# Reading a Computed Interface on Chemotaxis Protein CheW

Target, the chemotaxis protein CheW from Bacillaceae, possibly one domain of it: MSKVVVVRTGNEEYAIPLQSVVSIEKIEGITPIPKMPDYVTGMIEKRQNVIPVIDLEYIFYHRFIKPDEHTRLVVVKSGEHIIGILVNEAKEIIEIPSESVKQIGLLASPATAYILGVVSLNDCLVTIINSEVLIGSLEGINVLLAEMESRQ

Starting design, a minibinder of 89 residues: GLTFDEMDDFTERMRERYAKDDIELFRDSRENPDGSFDVNVMAFMQEPGSGENGEIARYKAHELTVTVRTFEEFSDAFLAFVDAVLATR

Nobody has made or tested any binder described here; the structures are computed, and so are the outcomes, which are predictions about binding.

## Strand 1, strand 2 and the loop before strand 3

What happens to binding of CheW when the binder carries methionine in place of Arg30 on strand 1, proline in place of Gly54 and leucine in place of Ile56 in the loop, and phenylalanine in place of Tyr59 on strand 3?

Result: Binding probably deteriorates, and by a lot, so the starting design remains the working design. Arg30 forms a salt bridge with the target's Glu28; Met30 only packs there. Pro54 loses a slight touch on Pro97. Ile56 sits against Ile94 and Leu121, whereas Leu56 shifts to Ile96 and Val119. Phe59 keeps Tyr59's packing and backbone hydrogen bond at Ile93 but loses the hydrogen bond to Glu95. With four changes made together, none can be singled out.

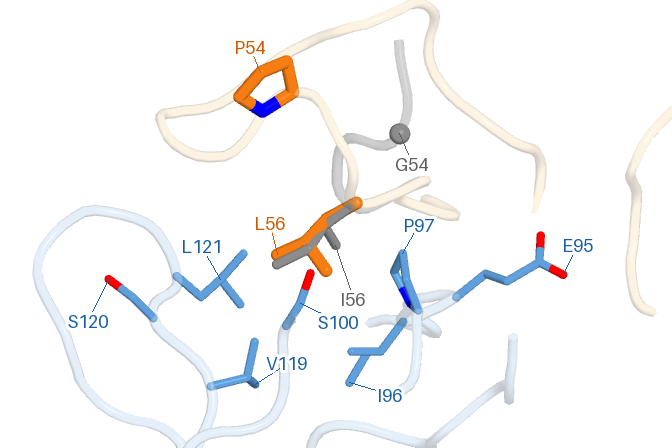
Leucine in place of Ile56 and proline in place of Gly54, near target residues Glu95 to Pro97 and Val119 to Leu121; old side chains are gray, new ones orange and the target's residues blue. Only one of the repeated predictions is pictured each time, with dashes for its possible hydrogen bonds; the text goes by what most predictions agree on, which may be fewer bonds.

I'm worried that leucine in place of Phe44, on strand 2, might wreck binding. Should I be?

Result: Yes, binding is predicted to worsen greatly, and the working design is unchanged. Phe44 packs on the target's Ile24, Glu92 and Ile93. The mutant gets no reliable modelled position, so its own contacts can't be read. A likely reason is that leucine, smaller and without an aromatic ring, fills this patch less well.

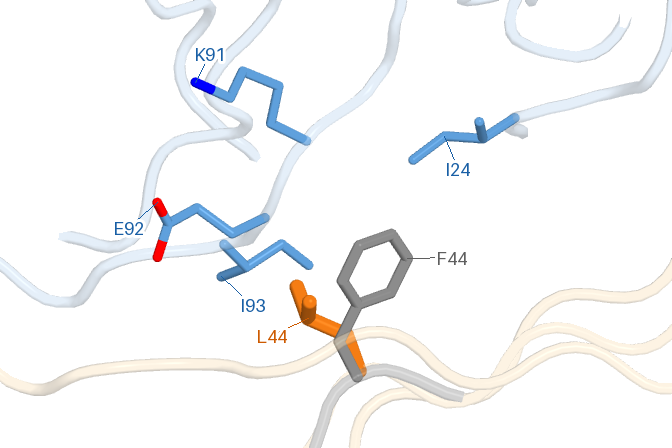
Leucine in place of Phe44, laid onto the earlier design's pose, with target residues Ile24, Glu92 and Ile93.

Tell me if leucine in place of Phe44 compromises binding when it comes with lysine in place of Glu55, phenylalanine in place of Ile56 and phenylalanine in place of Glu63 on strand 3.

Result: No, predicted binding is about level, though the working design still stands. The binder now sits differently on the target. Leu44 packs on Lys3 and Leu18, and Phe56 reaches Ile94, Pro97, Ser100, Val119 and Leu121. Phe63 gives up Glu63's salt bridges with Lys26 and Arg72 and packs on Val22, Ser23 and Ile24. Lys55 loses slight touches on Glu95 and Pro97. The new greasy contacts may make up for the lost ones, but the changes can't be separated.

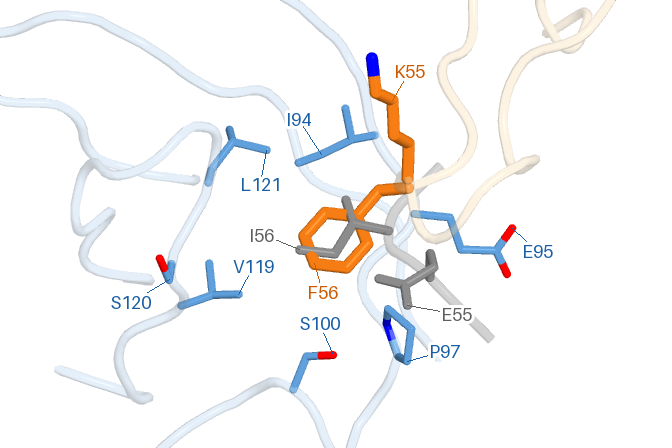
Phenylalanine in place of Ile56 and lysine in place of Glu55, with target residues Ile94, Pro97, Val119 and Leu121.

What happens when the binder carries only leucine in place of Arg30?

Result: Binding probably stays level, and Arg30 stays in the working design. The arginine packs on the target's Glu28 and forms a salt bridge with it; Leu30 hardly meets that residue. Since this change stands alone, the salt bridge seems to contribute little to predicted binding, perhaps because it lies at the edge of the interface.

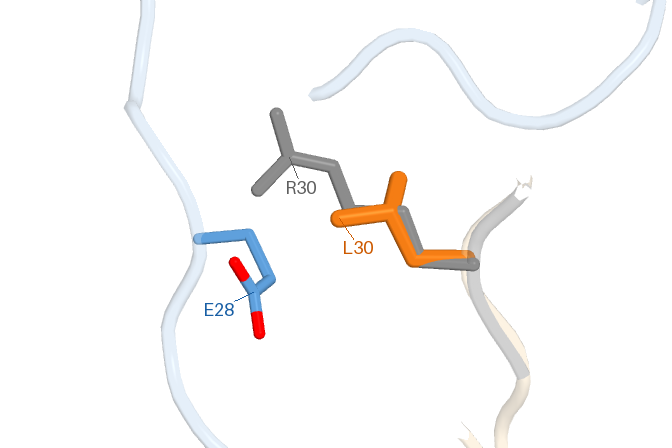
Leucine in place of Arg30, beside the target's Glu28.

## The charged residues and strand 3

Should I worry about tryptophan in place of Phe4 and glutamate in place of Asp8 on helix 1, alanine in place of Asp28 on strand 1, and aspartate in place of Glu63 on strand 3?

Result: Yes, binding is expected to be worse, and none of the four is kept. Trp4 still packs on the target's Arg47, and Glu8 still forms a salt bridge with it. Ala28 keeps packing on Glu25 but loses Asp28's salt bridge with Lys46. Asp63 loses the salt bridges with Lys26 and Arg72, keeping a faint touch on Lys26. The missing charge pairs are the likeliest cost, though which matters more is unresolved.

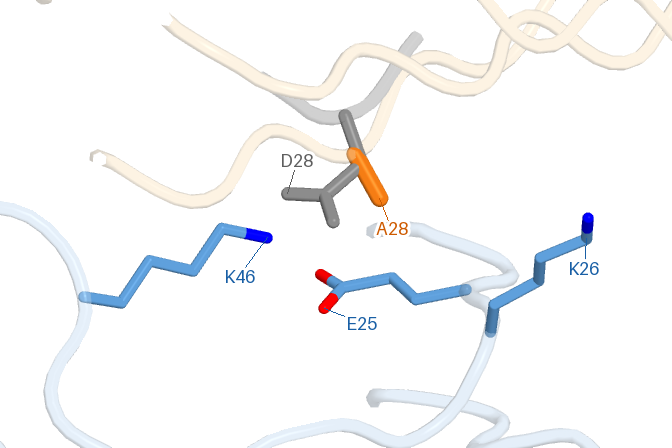
Alanine in place of Asp28, near target residues Glu25, Lys26 and Lys46.

Tell me if asparagine in place of Arg58, on strand 3, compromises binding.

Result: Yes, binding is predicted to be badly compromised, so Arg58 stays. It forms a salt bridge with the target's Glu92 and packs on Leu121. Asn58 makes only light contact with Glu92, Ile93, Ile94 and Leu121, and the binder's Phe26 stops packing on Leu18. Asparagine is shorter and uncharged, which probably explains the loss.

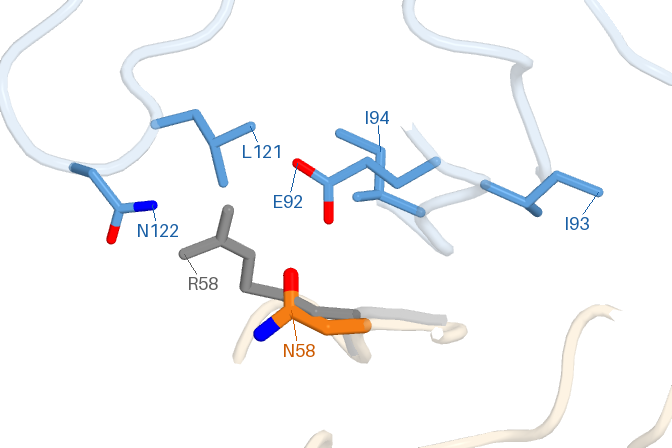
Asparagine in place of Arg58, among target residues Glu92, Ile93, Ile94 and Leu121.

What happens when the binder carries tyrosine in place of Glu24, tryptophan in place of Met42, tyrosine in place of Phe44 and lysine in place of Tyr59?

Result: Binding probably deteriorates sharply, and the working design stays as it is. Before the changes, Glu24 forms a salt bridge with the target's Lys3 and packs on Leu18 and Ile93, Met42 packs on Ile24, and Phe44 and Tyr59 both cover Ile93. Afterwards no trustworthy pose emerges. Placing Lys59 near the positive Lys3 may hurt, but the combination hides each change's share.

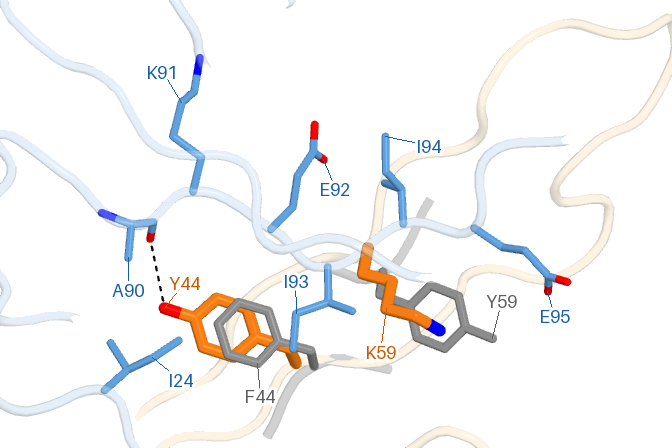
Lysine in place of Tyr59 and tyrosine in place of Phe44, with target residues Ile24, Glu92, Ile93 and Glu95.

I'm worried about arginine in place of Phe4, leucine in place of Phe44, glycine in place of Glu55 and isoleucine in place of Thr65 on strand 3. Should I be?

Result: Yes, a large loss of binding is predicted, and nothing is carried forward. The model can't place this mutant dependably. At stake are Phe4's packing on Arg47, Phe44's on Ile24, Glu92 and Ile93, and Thr65's hydrogen bond to Lys26. Leu44 is a plausible culprit, since it is predicted to do great harm alone; the others remain untested separately.

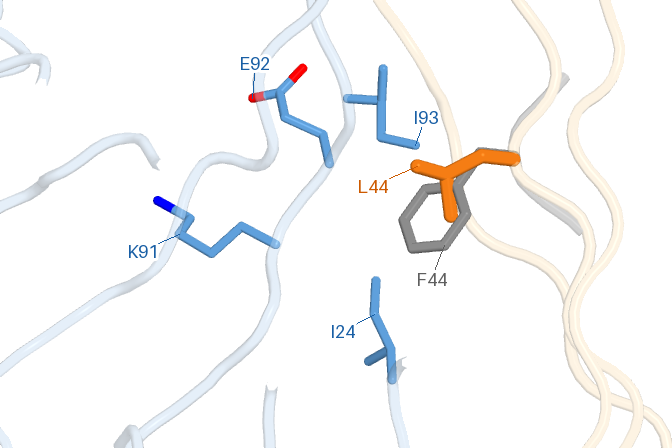
Leucine in place of Phe44, laid onto the earlier design's pose, with target residues Ile24, Glu92 and Ile93.

## The loop near Pro97 and its neighbors

Tell me if aspartate in place of Glu55, in the loop, compromises binding.

Result: No, binding is predicted to be intact, with no gain to carry forward. Both side chains only graze the target's Glu95 and Pro97. Both are also negative, so a small difference in length probably matters little here.

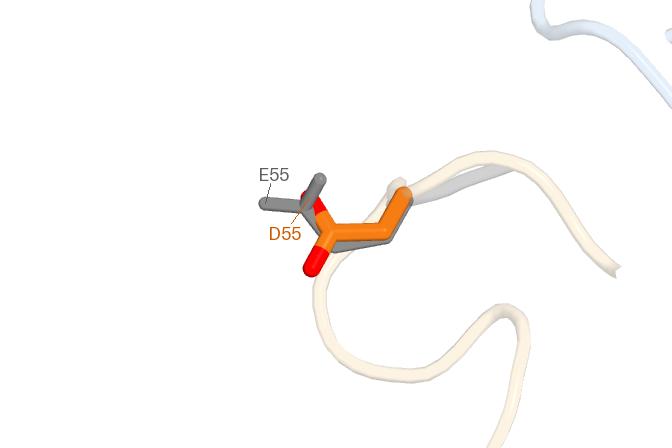
Aspartate in place of Glu55; no target residue is close enough to be drawn.

What happens when the binder carries isoleucine in place of Glu24, tyrosine in place of Phe26, arginine in place of Glu55 and phenylalanine in place of Tyr59?

Result: Binding probably stays level, and the working design is kept. Ile24 packs on Lys3 and Ile93 without Glu24's salt bridge. Tyr26 keeps Ser23 and Ile24, gains Val21, and leaves Leu18 and Ile93. Arg55 still grazes Pro97. Phe59 gives up the hydrogen bond to Glu95 but retains its hold on Ile93. The surviving packing may be enough, though gains and losses could also be cancelling.

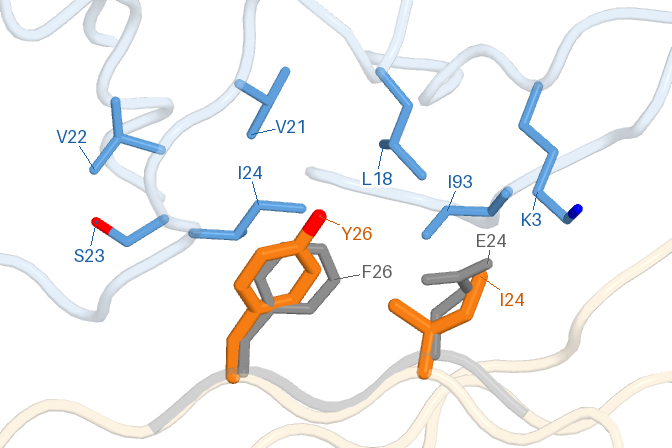
Tyrosine in place of Phe26 and isoleucine in place of Glu24, near target residues Lys3, Val21, Ile24 and Ile93.

Is there reason to fear alanine in place of Ile56?

Result: Yes, binding is predicted to worsen, and Ile56 stays. Isoleucine packs on the target's Ile94 and Leu121; Ala56 only skims Glu95, Ile96, Pro97 and Leu121. Nearby, Arg58 loses its packing on Leu121 and Tyr59 its hydrogen bond to Glu95. Alanine is probably too small to fill this greasy spot.

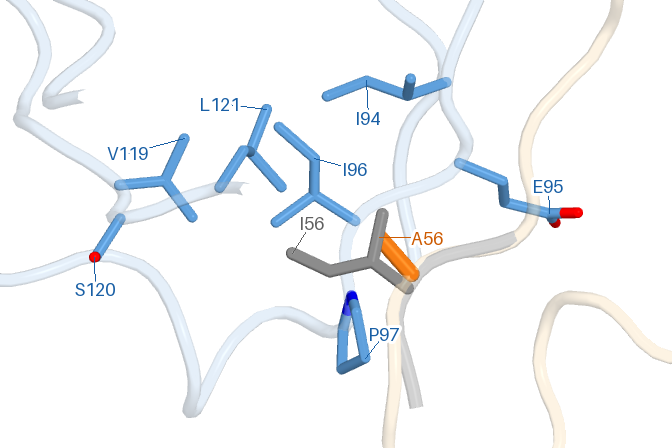
Alanine in place of Ile56, with target residues Ile94, Glu95, Pro97 and Leu121.

Tell me if glutamine in place of Glu55 compromises binding.

Result: It doesn't, as far as the prediction shows; binding is about level and the working design is unchanged. Gln55 makes the same light contacts with Glu95 and Pro97, although Ile56 no longer packs on Leu121. The negative charge at 55 thus seems unnecessary.

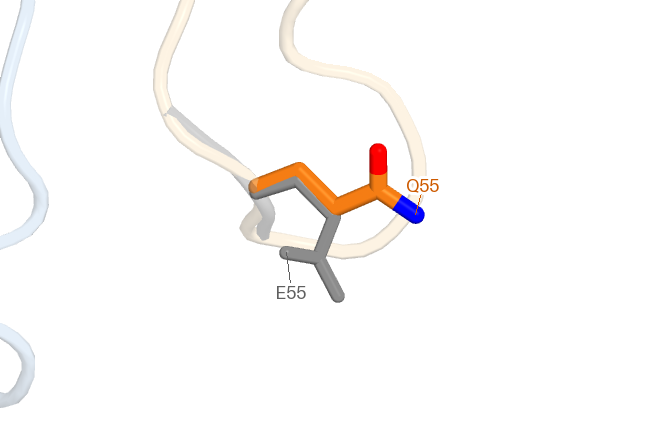
Glutamine in place of Glu55; no target residue is close enough to be drawn.

What happens when the binder carries asparagine in place of Asp8, glutamate in place of Asp28, valine in place of Ala61 on strand 3 and methionine in place of Glu63?

Result: Binding probably deteriorates heavily, and all four changes are dropped. The mutant has no dependable pose. Asn8 and Met63 remove negative charges that pair with Arg47, and with Lys26 and Arg72, which may contribute. Glu28 keeps its charge but is longer than Asp28, the partner of Lys46, while Ala61 merely brushes Lys91. The contacts can't divide the blame.

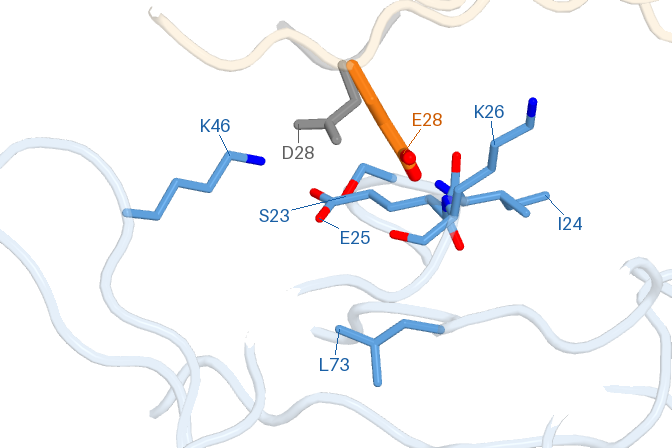
Glutamate in place of Asp28, laid onto the earlier design's pose, with target residues Glu25, Lys26 and Lys46.

Might asparagine in place of Gly54 wreck binding?

Result: No, it is predicted to leave binding about where it was, and Gly54 remains. Asn54 packs on Pro97 and forms a hydrogen bond to the target's Glu99, where glycine offers only a faint touch. Why these added contacts bring no predicted gain isn't clear from the structure.

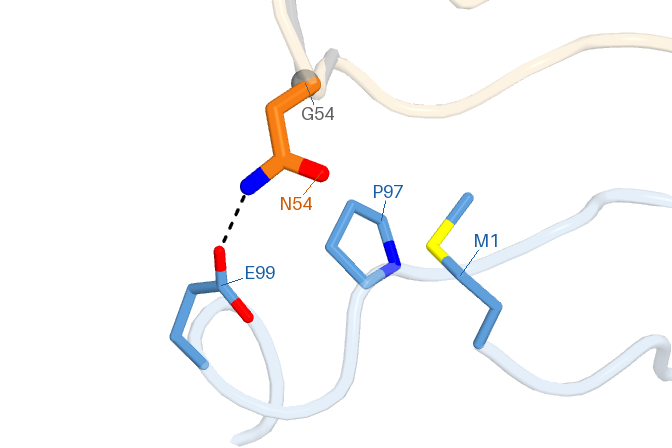
Asparagine in place of Gly54, near target residues Met1, Pro97 and Glu99.

## Helix 1, strand 1 and the middle of strand 2

Tell me if histidine in place of Phe4, glutamine in place of Asp8 and lysine in place of Arg15 on helix 1, with glutamate in place of Arg27 on strand 1, compromise binding.

Result: They don't; together they are predicted to strengthen it, and all four enter the working design. His4 touches Arg47 more lightly than Phe4 does, and Gln8 replaces a salt bridge there with a hydrogen bond and packing. Lys15 grazes Val22. Asp28 swaps its salt bridge with Lys46 for a hydrogen bond to Lys26's backbone. Removing Arg27's positive charge from near Arg47 probably relieves repulsion, but the gain belongs to the set.

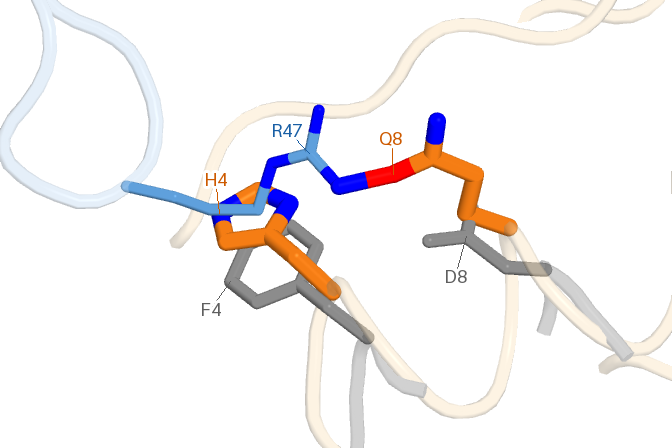
Glutamine in place of Asp8 and histidine in place of Phe4, beside the target's Arg47.

What happens when this new working design carries aspartate in place of Gln8, methionine in place of Phe26, glutamine in place of Asn40 on strand 2 and aspartate in place of Tyr59?

Result: Binding probably deteriorates greatly, so the working design keeps its four recent changes and gains none. No reliable pose is found. Phe26 and Tyr59 both pack on Ile93, and replacing two aromatic side chains at once may strip much of that cover. Gln8's contacts with Arg47 and Asn40's packing on Lys26 are also in question, and no single cause can be isolated.

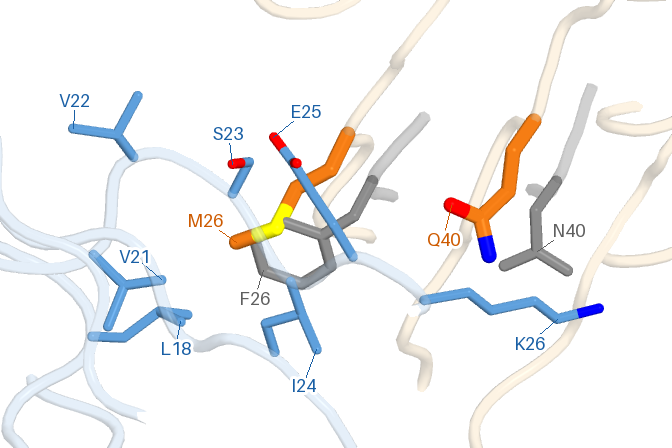
Methionine in place of Phe26 and glutamine in place of Asn40, near target residues Leu18, Val21, Ile24 and Lys26.

Should I worry about phenylalanine in place of Asn40 by itself?

Result: No, it is predicted to enhance binding, and it joins the working design. Asn40 packs only on Lys26; Phe40 packs on Glu25, Lys26 and Arg72. Asp28 regains its salt bridge with Lys46 but loses the hydrogen bond to Lys26's backbone, while Phe26 trades Ile93 for Val21. The larger aromatic side chain probably gains by covering more of the target.

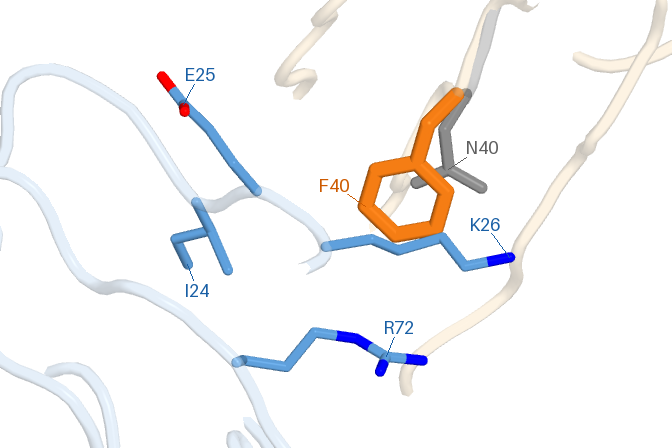
Phenylalanine in place of Asn40, with target residues Glu25, Lys26 and Arg72.

The overall best by prediction is therefore the starting design with His4, Gln8, Lys15, Glu27 and Phe40: GLTHDEMQDFTERMKERYAKDDIELFEDSRENPDGSFDVFVMAFMQEPGSGENGEIARYKAHELTVTVRTFEEFSDAFLAFVDAVLATR

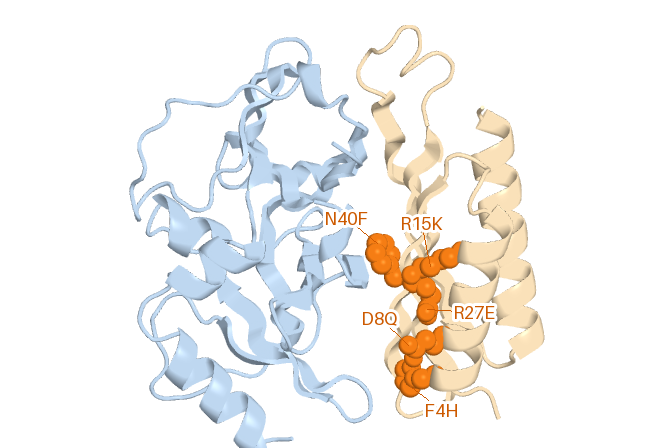
The whole final complex, with the target pale blue, the binder pale orange and the side chains that differ from the start as orange spheres.

## What this target wants from a binder

The predictions favor a greasy center with charges matched around it. Phe44 suits the patch around Ile24 and Ile93; leucine there is costly alone, though tolerated in one combination that binds in a different pose. Position 56 needs bulk to reach Ile94 and Leu121, and alanine falls short. Phe40 is the clearest single gain, spreading over Glu25, Lys26 and Arg72.

Among the charges, Arg58 has the strongest support, facing Glu92 and Leu121. Negative side chains at 28 and 63 suit Lys46 and Arg72, but their value is inferred from combined changes. So is the benefit of avoiding positive charge at 27, near Arg47. Arg30's salt bridge appears dispensable.

On strand 3, the backbones of Ala57 and Tyr59 hydrogen-bond with Glu95 and Ile93. At 59 an aromatic side chain looks sensible, although phenylalanine appears in both a poor combination and a level one. Position 55 tolerates several side chains, so it offers little leverage.

What the predictions advise against is shrinking Ile56, removing Arg58's charge, or assuming that any added contact, such as Asn54's, improves binding.